The target is an ArnR1-like winged helix-turn-helix domain-containing protein from Methanomicrobia.

Target sequence: MNTEGMPLWKGTLDIPPKIGDDTKKMKRGVSTRSRWEIIQDILDVIVTTENRAKKTRIMKMAYLDWKNFQRHFGFLIDSGFIVEIDDPSEGTVYGLTRRGKELRSKLKDLELVVSV

Starting nanobody binder, numbered sequentially along the chain: QVQLQESGGGLVQAGSSLRLACAATGSISKNHTMGWYRQAPGKQRGMVAIIRLSGGTSYADSVKGRFTISRDNAKNTVYLQMNSLKPEDTATYYCHAQHYSIVDGDLDVIYYWGQGTQVTVSS

Modelled complex:
């Protein structure tokens, strides 16, 4: 079935490049991300999924447990930074509003200032 | 244009229950975030309960366990069941709805408010 020269799937084939991404991960992957770092991660996931992201994808890719996700996600919806969209092919998906895009931009500016 | 019509307010004794209803009519889709805010004299308007398109809910800490928000999407109506009412719950209760639109390729949120319904809880 599988030979020594082919990666057996058991998990090696899709390992992403480690070094370029790890710099951002080290700053964010600490279990004590600030509220605003978490919000930035949520907004980034939505933007990178063509401004139409499913809730479960956001939760997974922003590295959130259910409780933290519900708190921050609810704030973003209720404050008008993201909206729910009834997509004919995907069901309920989420996108950034104009205010949400502005918030993301300001958070990125702040990150540059504090990251040195 | 969207119109929100509240009903169900009134004067009740502490410990009683009330059920508010808010019907949305006009150029509104059946599916968007709706909820209730309240304002007592001399206070800022504050969130009471929100129900989202997905069915997710949020509540103010002061009403958790006593108030329940629900919606009937077929009727574009949201309900607030208020149990164990306290004098501190006395306020004008406003229905609130968020609707999105697309302007020049961007999503925007439009907010709608009802005229308010008075809830008075006597001790």
């Amino acid at each position: 079935m599988n030979t020594e020269g082919m990666p057996l799937w058991k998990g090696t084939l899709d390992i992403p490049p480690k070094i370029g991404d790890d710099t951002k991960k080290m700053k964010r992957g600490v279990s004590t991300r600030s509220r605003w770092e978490i919000i930035q991660d949520i907004l980034d996931v939505i933007v990178t999924t063509e401004n139409r992201a499913k809730k479960t994808r956001i939760m997974k890719m922003a590295y959130l447990d259910w409780k933290n996700f519900q708190r921050h996600f609810g704030f973003l919806i209720d404050s008008g930074f993201i909206v729910e969209i009834d997509d004919p092919s995907e069901g309920t998906v989420y996108g950034l509003t104009r205010r949400g895009k502005e918030l993301r931009s300001k958070l990125k500016d702040l990150e540059l200032v504090v990251s040195v | 244009q969207v119109q929100l019509q509240e009903s169900g307010g009134g004067l009740v004794q502490a410990g009683s229950s009330l059920r508010l209803a808010c019907a949305a009519t006009g150029s509104i889709s059946k599916n968007h975030t709706m909820g209730w805010y309240r304002q007592a004299p001399g206070k800022q308007r504050g969130m009471v309960a929100i129900i989202r398109l997905s069915g997710g809910t949020s509540y103010a800490d002061s009403v958790k366990g006593r108030f329940t928000i629900s919606r009937d999407n077929a009727k574009n109506t949201v309900y607030l069941q208020m149990n164990s009412l306290k004098p501190e719950d006395t306020a004008t209760y406003y229905c609130h709805a968020q609707h999105y639109s697309i302007v020049d390729g961007d999503l925007d949120v439009i907010y709608y408010w009802g005229q308010g319904t008075q809830v008075t809880v006597s001790s």

All structures and changes in binding described here are computed predictions, not measurements.

## Mutant 1

Problem: What follows from swapping Asp106Leu and Asp108Gly together in the binder's CDR3?

Solution: The pair is predicted to weaken binding, so the starting design remains the current lead. Binder Asp106 forms salt bridges with target Arg98 and Lys101, and Asp108 also pairs with Arg98. The mutant has no reliable pose. Losing negative charge beside this basic patch is a likely cause, though the swaps cannot be judged separately.

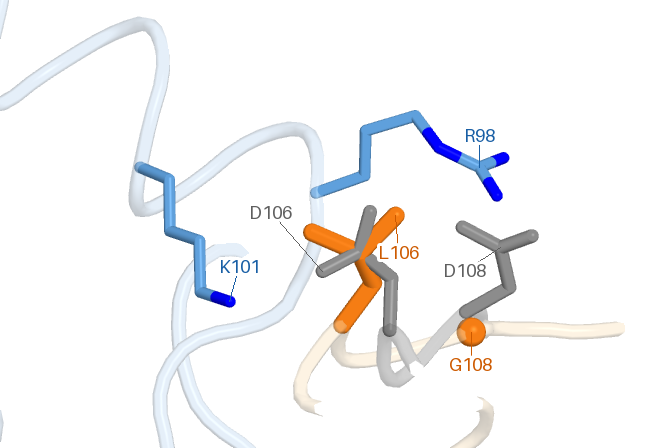
Asp106Leu and Asp108Gly overlaid on the earlier pose, with old side chains gray, new ones orange, and target Arg98 and Lys101 blue. Dashes in these pictures mark polar contacts in a single prediction; some don't hold up in repeat predictions, and the text doesn't count them.

## Mutant 2

Problem: How does the binder fare with Leu53Glu in CDR2 and Asp106Trp in CDR3?

Solution: The predicted effect is negative. Binder Leu53 rests against target Glu84, with a backbone hydrogen bond to it, and the mutant cannot be placed with confidence. Glutamate may be repelled by Glu84, while tryptophan cannot replace Asp106's salt bridges. Either swap could be responsible.

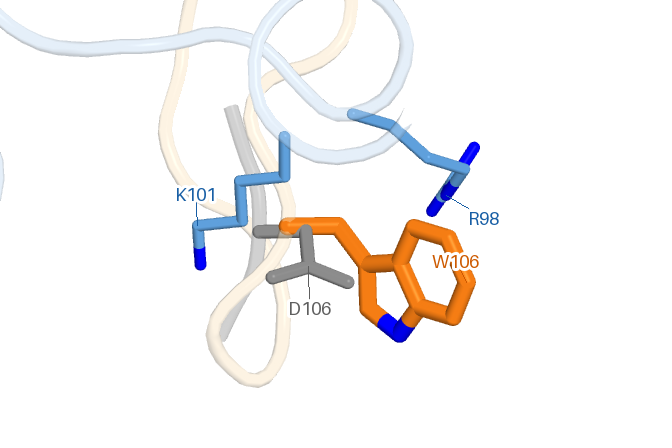
Asp106Trp overlaid on the earlier pose, with target Arg98 and Lys101.

## Mutant 3

Problem: What does Ser58Thr in CDR2 do?

Solution: It is inferior by the score. Binder Ser58 only grazes target Asp78, and threonine keeps the hydroxyl while adding a methyl group. Even so, the mutant's pose is uncertain, a result that so light a contact does not explain.

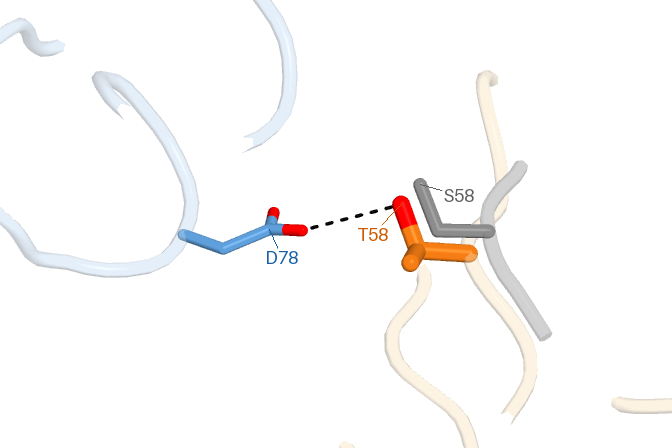
Ser58Thr beside target Asp78.

## Mutant 4

Problem: What is the effect of Leu53Lys alone?

Solution: This swap is predicted to be damaging. Lysine might seem suited to the target's acidic Glu84 and Asp86, but no dependable pose emerges. In this setting, its charge apparently fails to make up for leucine's packing against Glu84.

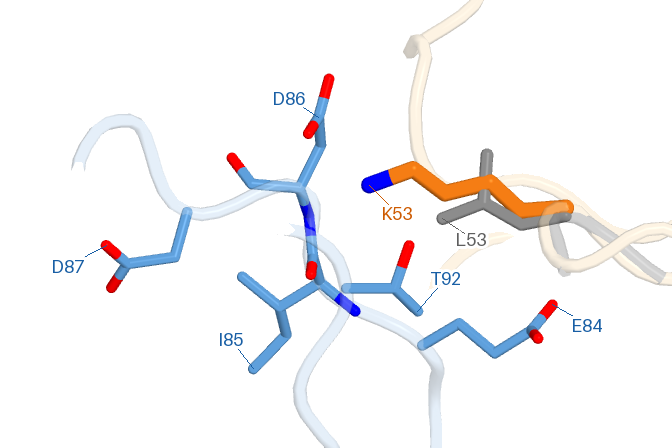
Leu53Lys overlaid on the earlier pose, with target Glu84, Ile85, Asp86 and Asp87.

## Mutant 5

Problem: How does Arg52Ser in the binder's CDR2 affect the design?

Solution: It is predicted to weaken binding greatly. Binder Arg52 lies against Ile77 and forms a salt bridge with Asp78, both on a target helix. Serine is short and uncharged, so it probably supplies neither interaction, and the mutant's placement is unresolved.

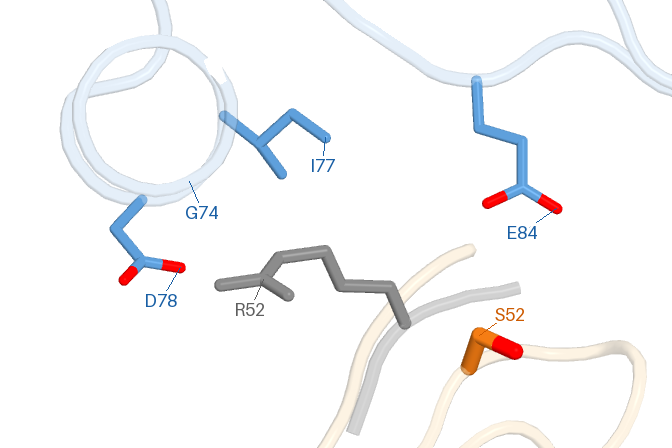
Arg52Ser with target Gly74, Ile77, Asp78 and Glu84.

## Mutant 6

Problem: What happens with Asp106Asn and Asp108Thr together?

Solution: The mutant is inferior by the score and lacks a trustworthy pose. Both new side chains can form hydrogen bonds, but neither can keep the aspartates' salt bridges. This suggests that polarity alone does not satisfy target Arg98 and Lys101, although neither swap is isolated.

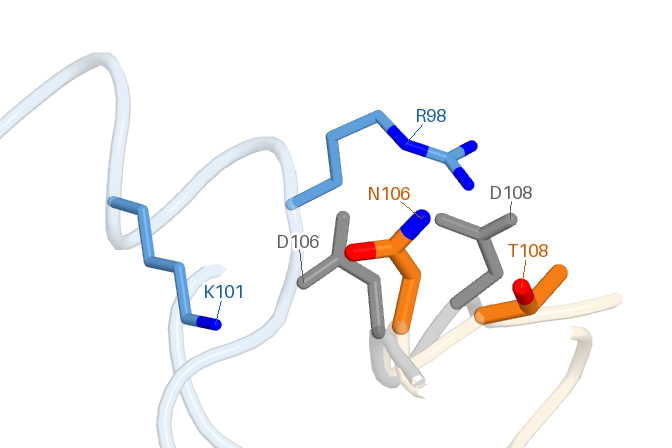
Asp106Asn and Asp108Thr overlaid on the earlier pose, with target Arg98 and Lys101.

## Mutant 7

Problem: What comes of Gln98Phe in the binder's CDR3?

Solution: The predicted effect is strongly negative. Binder Gln98 donates a hydrogen bond to the backbone of target Asp78. Phenylalanine has no side-chain donor and brings a bulky ring to a polar spot, which may be why no convincing complex is found.

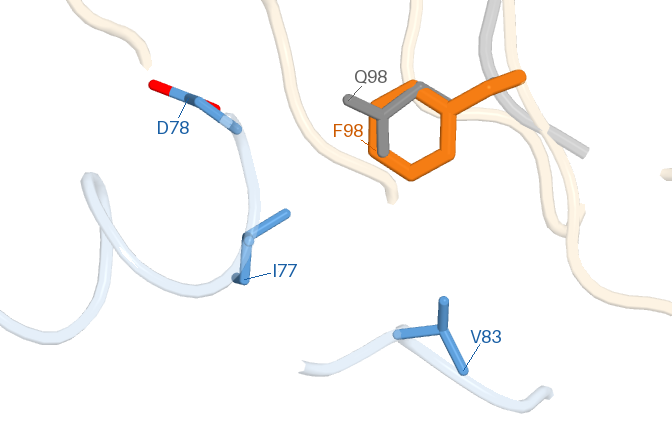
Gln98Phe overlaid on the earlier pose, with target Ile77, Asp78 and Val83.

## Mutant 8

Problem: How does the design respond to Asn31Ser in CDR1 with Tyr111Thr in CDR3?

Solution: Together they are predicted to weaken binding. Binder Asn31 brushes target Asp86, while Tyr111 lightly meets Ser79, Gly80 and Arg99. Both replacements are smaller, and the pose becomes doubtful. These marginal contacts do not reveal which swap matters, or why.

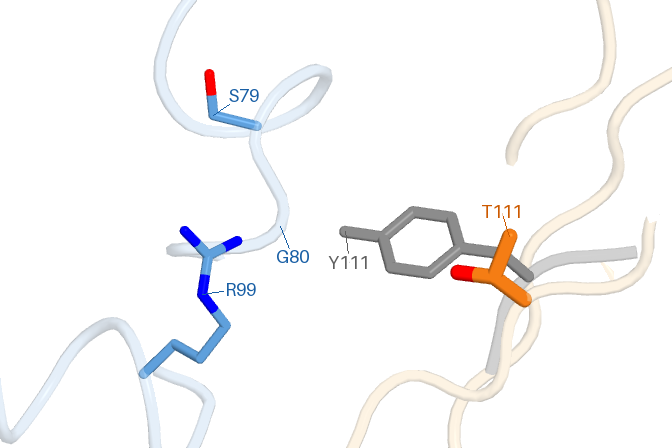
Tyr111Thr with target Ser79, Gly80 and Arg99.

## Mutant 9

Problem: What does Leu107Ile in CDR3 change?

Solution: It is predicted to strengthen binding, and this mutant becomes the current lead. Binder Leu107 packs against target Val83, Ile85, Gly95, Leu96 and Thr97, with a backbone-to-backbone hydrogen bond to Arg98. Isoleucine gives up Ile85 but keeps the rest, and elsewhere binder Ser58 gains a hydrogen bond to target Asp78. A differently branched side chain of equal size may seat the binder better on this largely nonpolar surface.

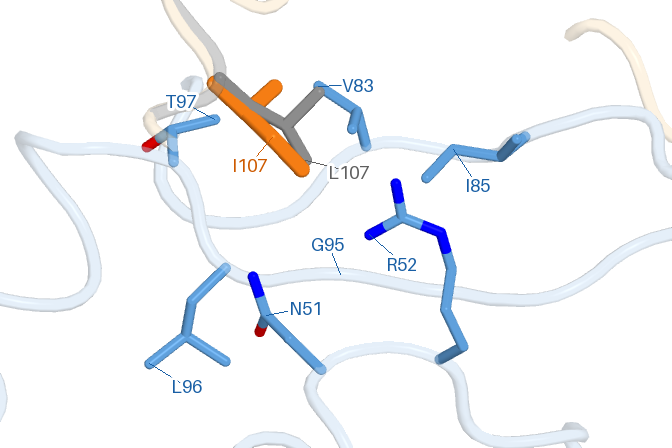
Leu107Ile with the old binder overlaid on the new pose, showing target Val83, Ile85, Gly95, Leu96 and Thr97.

## Mutant 10

Problem: With Ile107 in place, what does His96Asp in CDR3 do?

Solution: It is predicted to be highly damaging, and the mutant has no settled pose. Binder His96 makes no persistent contact with the target, so lost contacts offer no explanation. The new charge might disturb the base of the loop.

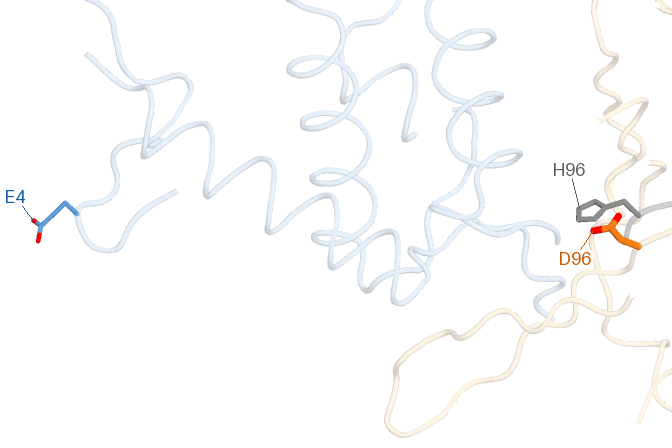
His96Asp with target Glu4.

## Mutant 11

Problem: What is the outcome of Ile102Arg in CDR3?

Solution: The mutant is far inferior by the score. Binder Ile102 just reaches the target's own Arg52, a loop residue. Placing another positive charge there could cause repulsion, which would fit the failure to find a reliable pose.

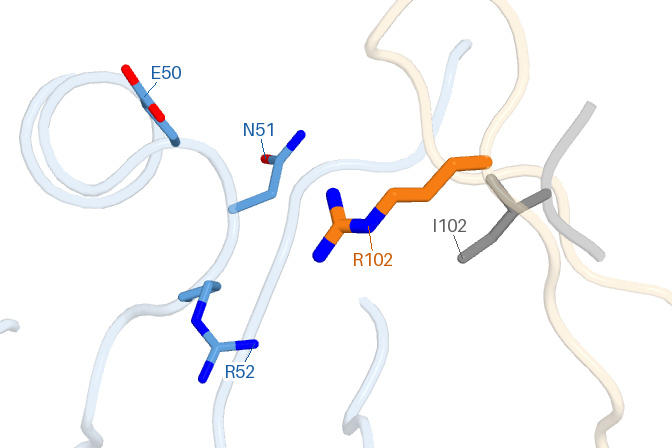
Ile102Arg with target Glu50, Asn51 and Arg52.

## Mutant 12

Problem: How does Leu53Gln compare with the current lead?

Solution: Binding is predicted to weaken sharply. Binder Leu53 packs against target Glu84, whereas the glutamine mutant cannot be positioned reliably. A neutral amide may sacrifice that packing without offering a charge to attract the nearby acids.

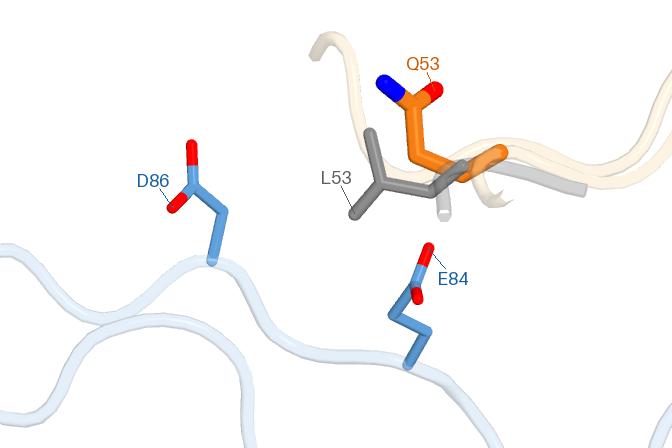
Leu53Gln with target Glu84 and Asp86.

## Mutant 13

Problem: What results from combining Ile107Val and Tyr111Trp?

Solution: The predicted effect is large and negative, with an uncertain pose. Valine is a carbon shorter than binder Ile107 and may underfill the space by target Val83 and Leu96. Binder Tyr111 rests on target Met6 in the current lead, where tryptophan could be too bulky. The loss cannot be assigned to either swap.

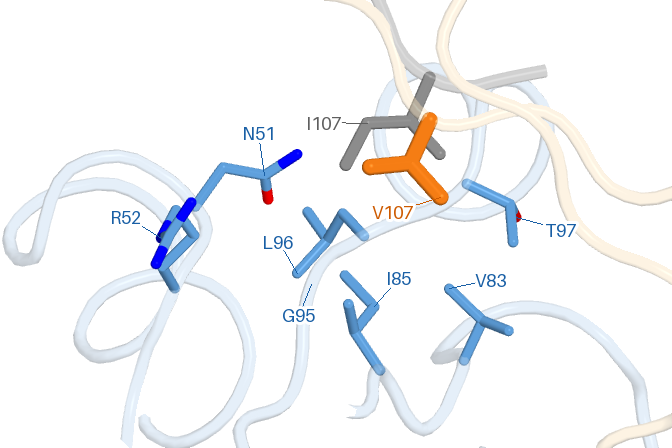
Ile107Val with target Val83, Ile85, Gly95, Leu96 and Thr97.

## Mutant 14

Problem: What does Ile50Tyr in CDR2 do to the design?

Solution: This swap is predicted to be very damaging. Binder Ile50 sits against target Asp78, which also engages binder Arg52, Ser58 and Gln98. No credible pose is found for the mutant, perhaps because the larger ring crowds that network.

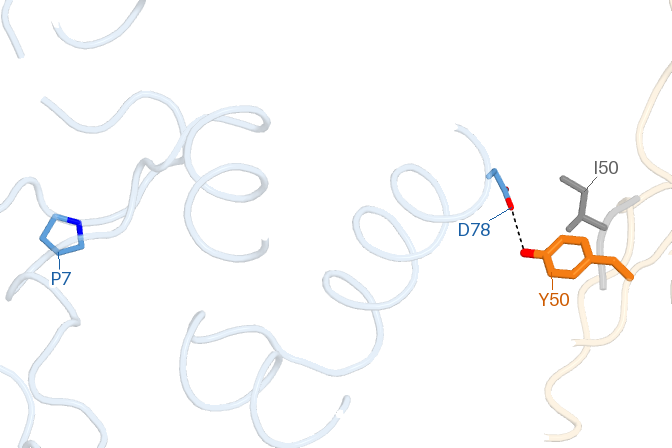
Ile50Tyr with target Pro7 and Asp78.

## Mutant 15

Problem: How does the binder respond to Ile107Pro?

Solution: By the score it is far inferior, and its pose is unclear. Binder Ile107 combines side-chain packing with a backbone hydrogen bond to target Arg98. Proline is shorter, restricts the backbone and lacks an amide hydrogen, so it may disrupt both roles.

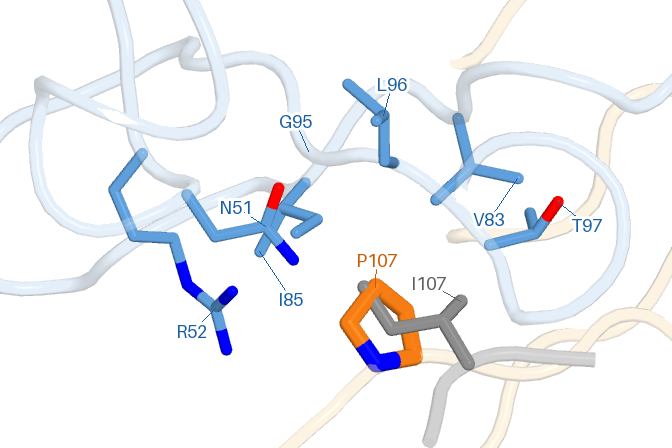
Ile107Pro with target Val83, Ile85, Gly95, Leu96 and Thr97.

## Mutant 16

Problem: What is the effect of Asp106Glu?

Solution: It is predicted to be advantageous and joins Ile107 in the current lead. Binder Asp106 forms salt bridges with target Arg98 and Lys101. Glutamate keeps the bridge to Lys101 and packs against Arg98 instead. Its extra methylene probably adds useful contact while preserving the negative charge that every earlier swap here removes.

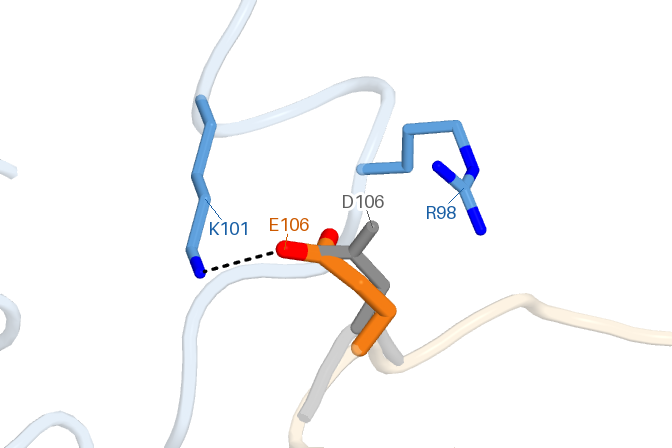
Asp106Glu with target Arg98 and Lys101.

## Mutant 17

Problem: What happens when His32Asn in CDR1 is combined with Leu53Lys?

Solution: The pair is predicted to strengthen binding, and both swaps enter the current lead. Binder His32 has no lasting target contact, but Asn32 hydrogen-bonds to the backbone of target Ile82 and Glu84 and packs against Val83. Its small amide seems suited to this strand's exposed backbone.

Lys53 trades leucine's packing on target Glu84 and Asp86, and its backbone hydrogen bond to Glu84, for a salt bridge with Asp86. Binder Arg52 also gains contact with target Gly74, while binder Ser54 loses its side-chain hydrogen bond to Glu84. Since Leu53Lys alone is predicted to harm the starting design, its value may depend on Asn32 or the CDR3 swaps. His32Asn is never tried alone, so the credit belongs to the pair.

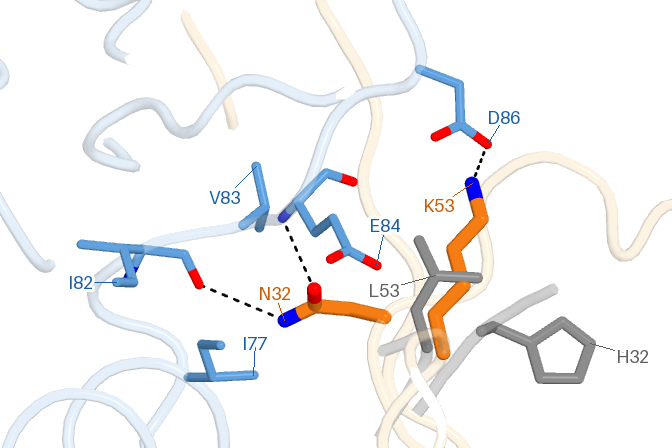
Leu53Lys and His32Asn with the old binder overlaid on the new pose, showing target Ile82, Val83, Glu84 and Asp86.

## Mutant 18

Problem: How does the binder's Arg52Asn swap fare?

Solution: It is predicted to weaken binding severely. Binder Arg52 packs against target Gly74 and Ile77 and pairs with Asp78. Asparagine instead touches and hydrogen-bonds to Glu84, and the pose shifts. Binder Asn32 loses its bond to target Ile82, Ser58 its bond to Asp78, and framework Tyr37 its packing on Pro7. Together with Arg52Ser, this suggests that arginine's reach and charge hold the binder in position.

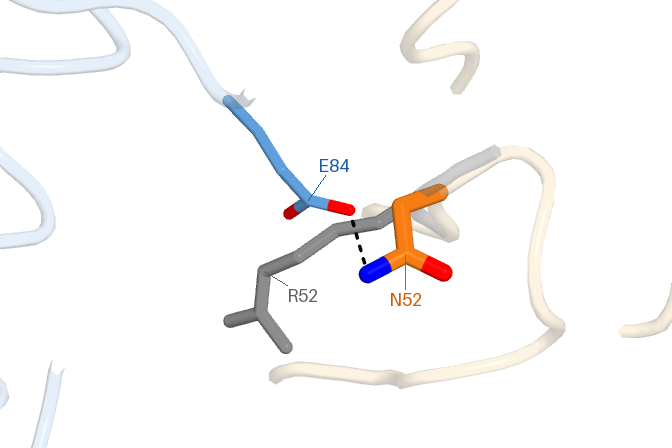
Arg52Asn with the old binder overlaid on the new pose, showing target Glu84.

## What the target wants

The best design overall is mutant 17, carrying His32Asn, Leu53Lys, Asp106Glu and Leu107Ile. It is far superior to the start by the score, and its interface is modelled with confidence.

Final sequence: QVQLQESGGGLVQAGSSLRLACAATGSISKNNTMGWYRQAPGKQRGMVAIIRKSGGTSYADSVKGRFTISRDNAKNTVYLQMNSLKPEDTATYYCHAQHYSIVDGEIDVIYYWGQGTQVTVSS

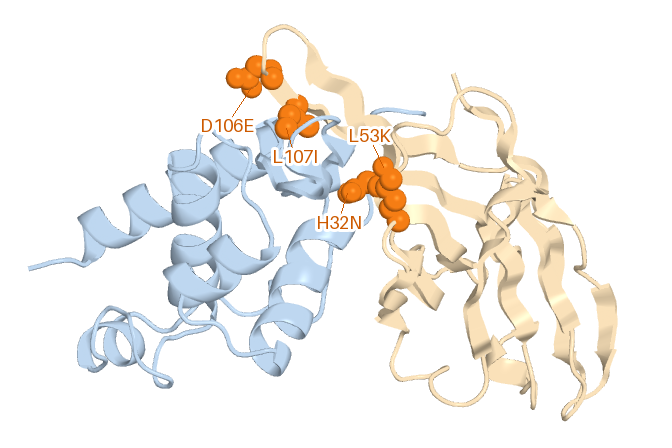
The final complex, with the target pale blue, the binder pale orange and side chains that differ from the start as orange spheres.

Around target Asp78, the predictions favor a long, positive arginine at binder position 52, a hydrogen-bonding glutamine at 98, and compact neighbors in Ile50 and Ser58. Along the target stretch from Ile82 to Asp86, they favor Asn32 and Lys53 together, matching backbone groups with an amide and an acid with a base.

The target's nonpolar surface around Val83 suits isoleucine at binder position 107, with Tyr100 packing nearby. The basic patch suits acids: in the final model, binder Glu106 bridges to both Arg98 and Lys101, and Asp108 pairs with Arg98. Binder Tyr37, Met47, Tyr111 and Trp113 add packing against target Met6, Pro7 and Trp9.

The predictions disfavor removing the binder's negative charges at 106 and 108, shortening Arg52, or introducing aromatic rings at 50 or 98, glutamine at 53 or proline at 107. They also argue against aspartate at 96, arginine at 102 and threonine at 58, so a residue with little target contact is not necessarily free to change.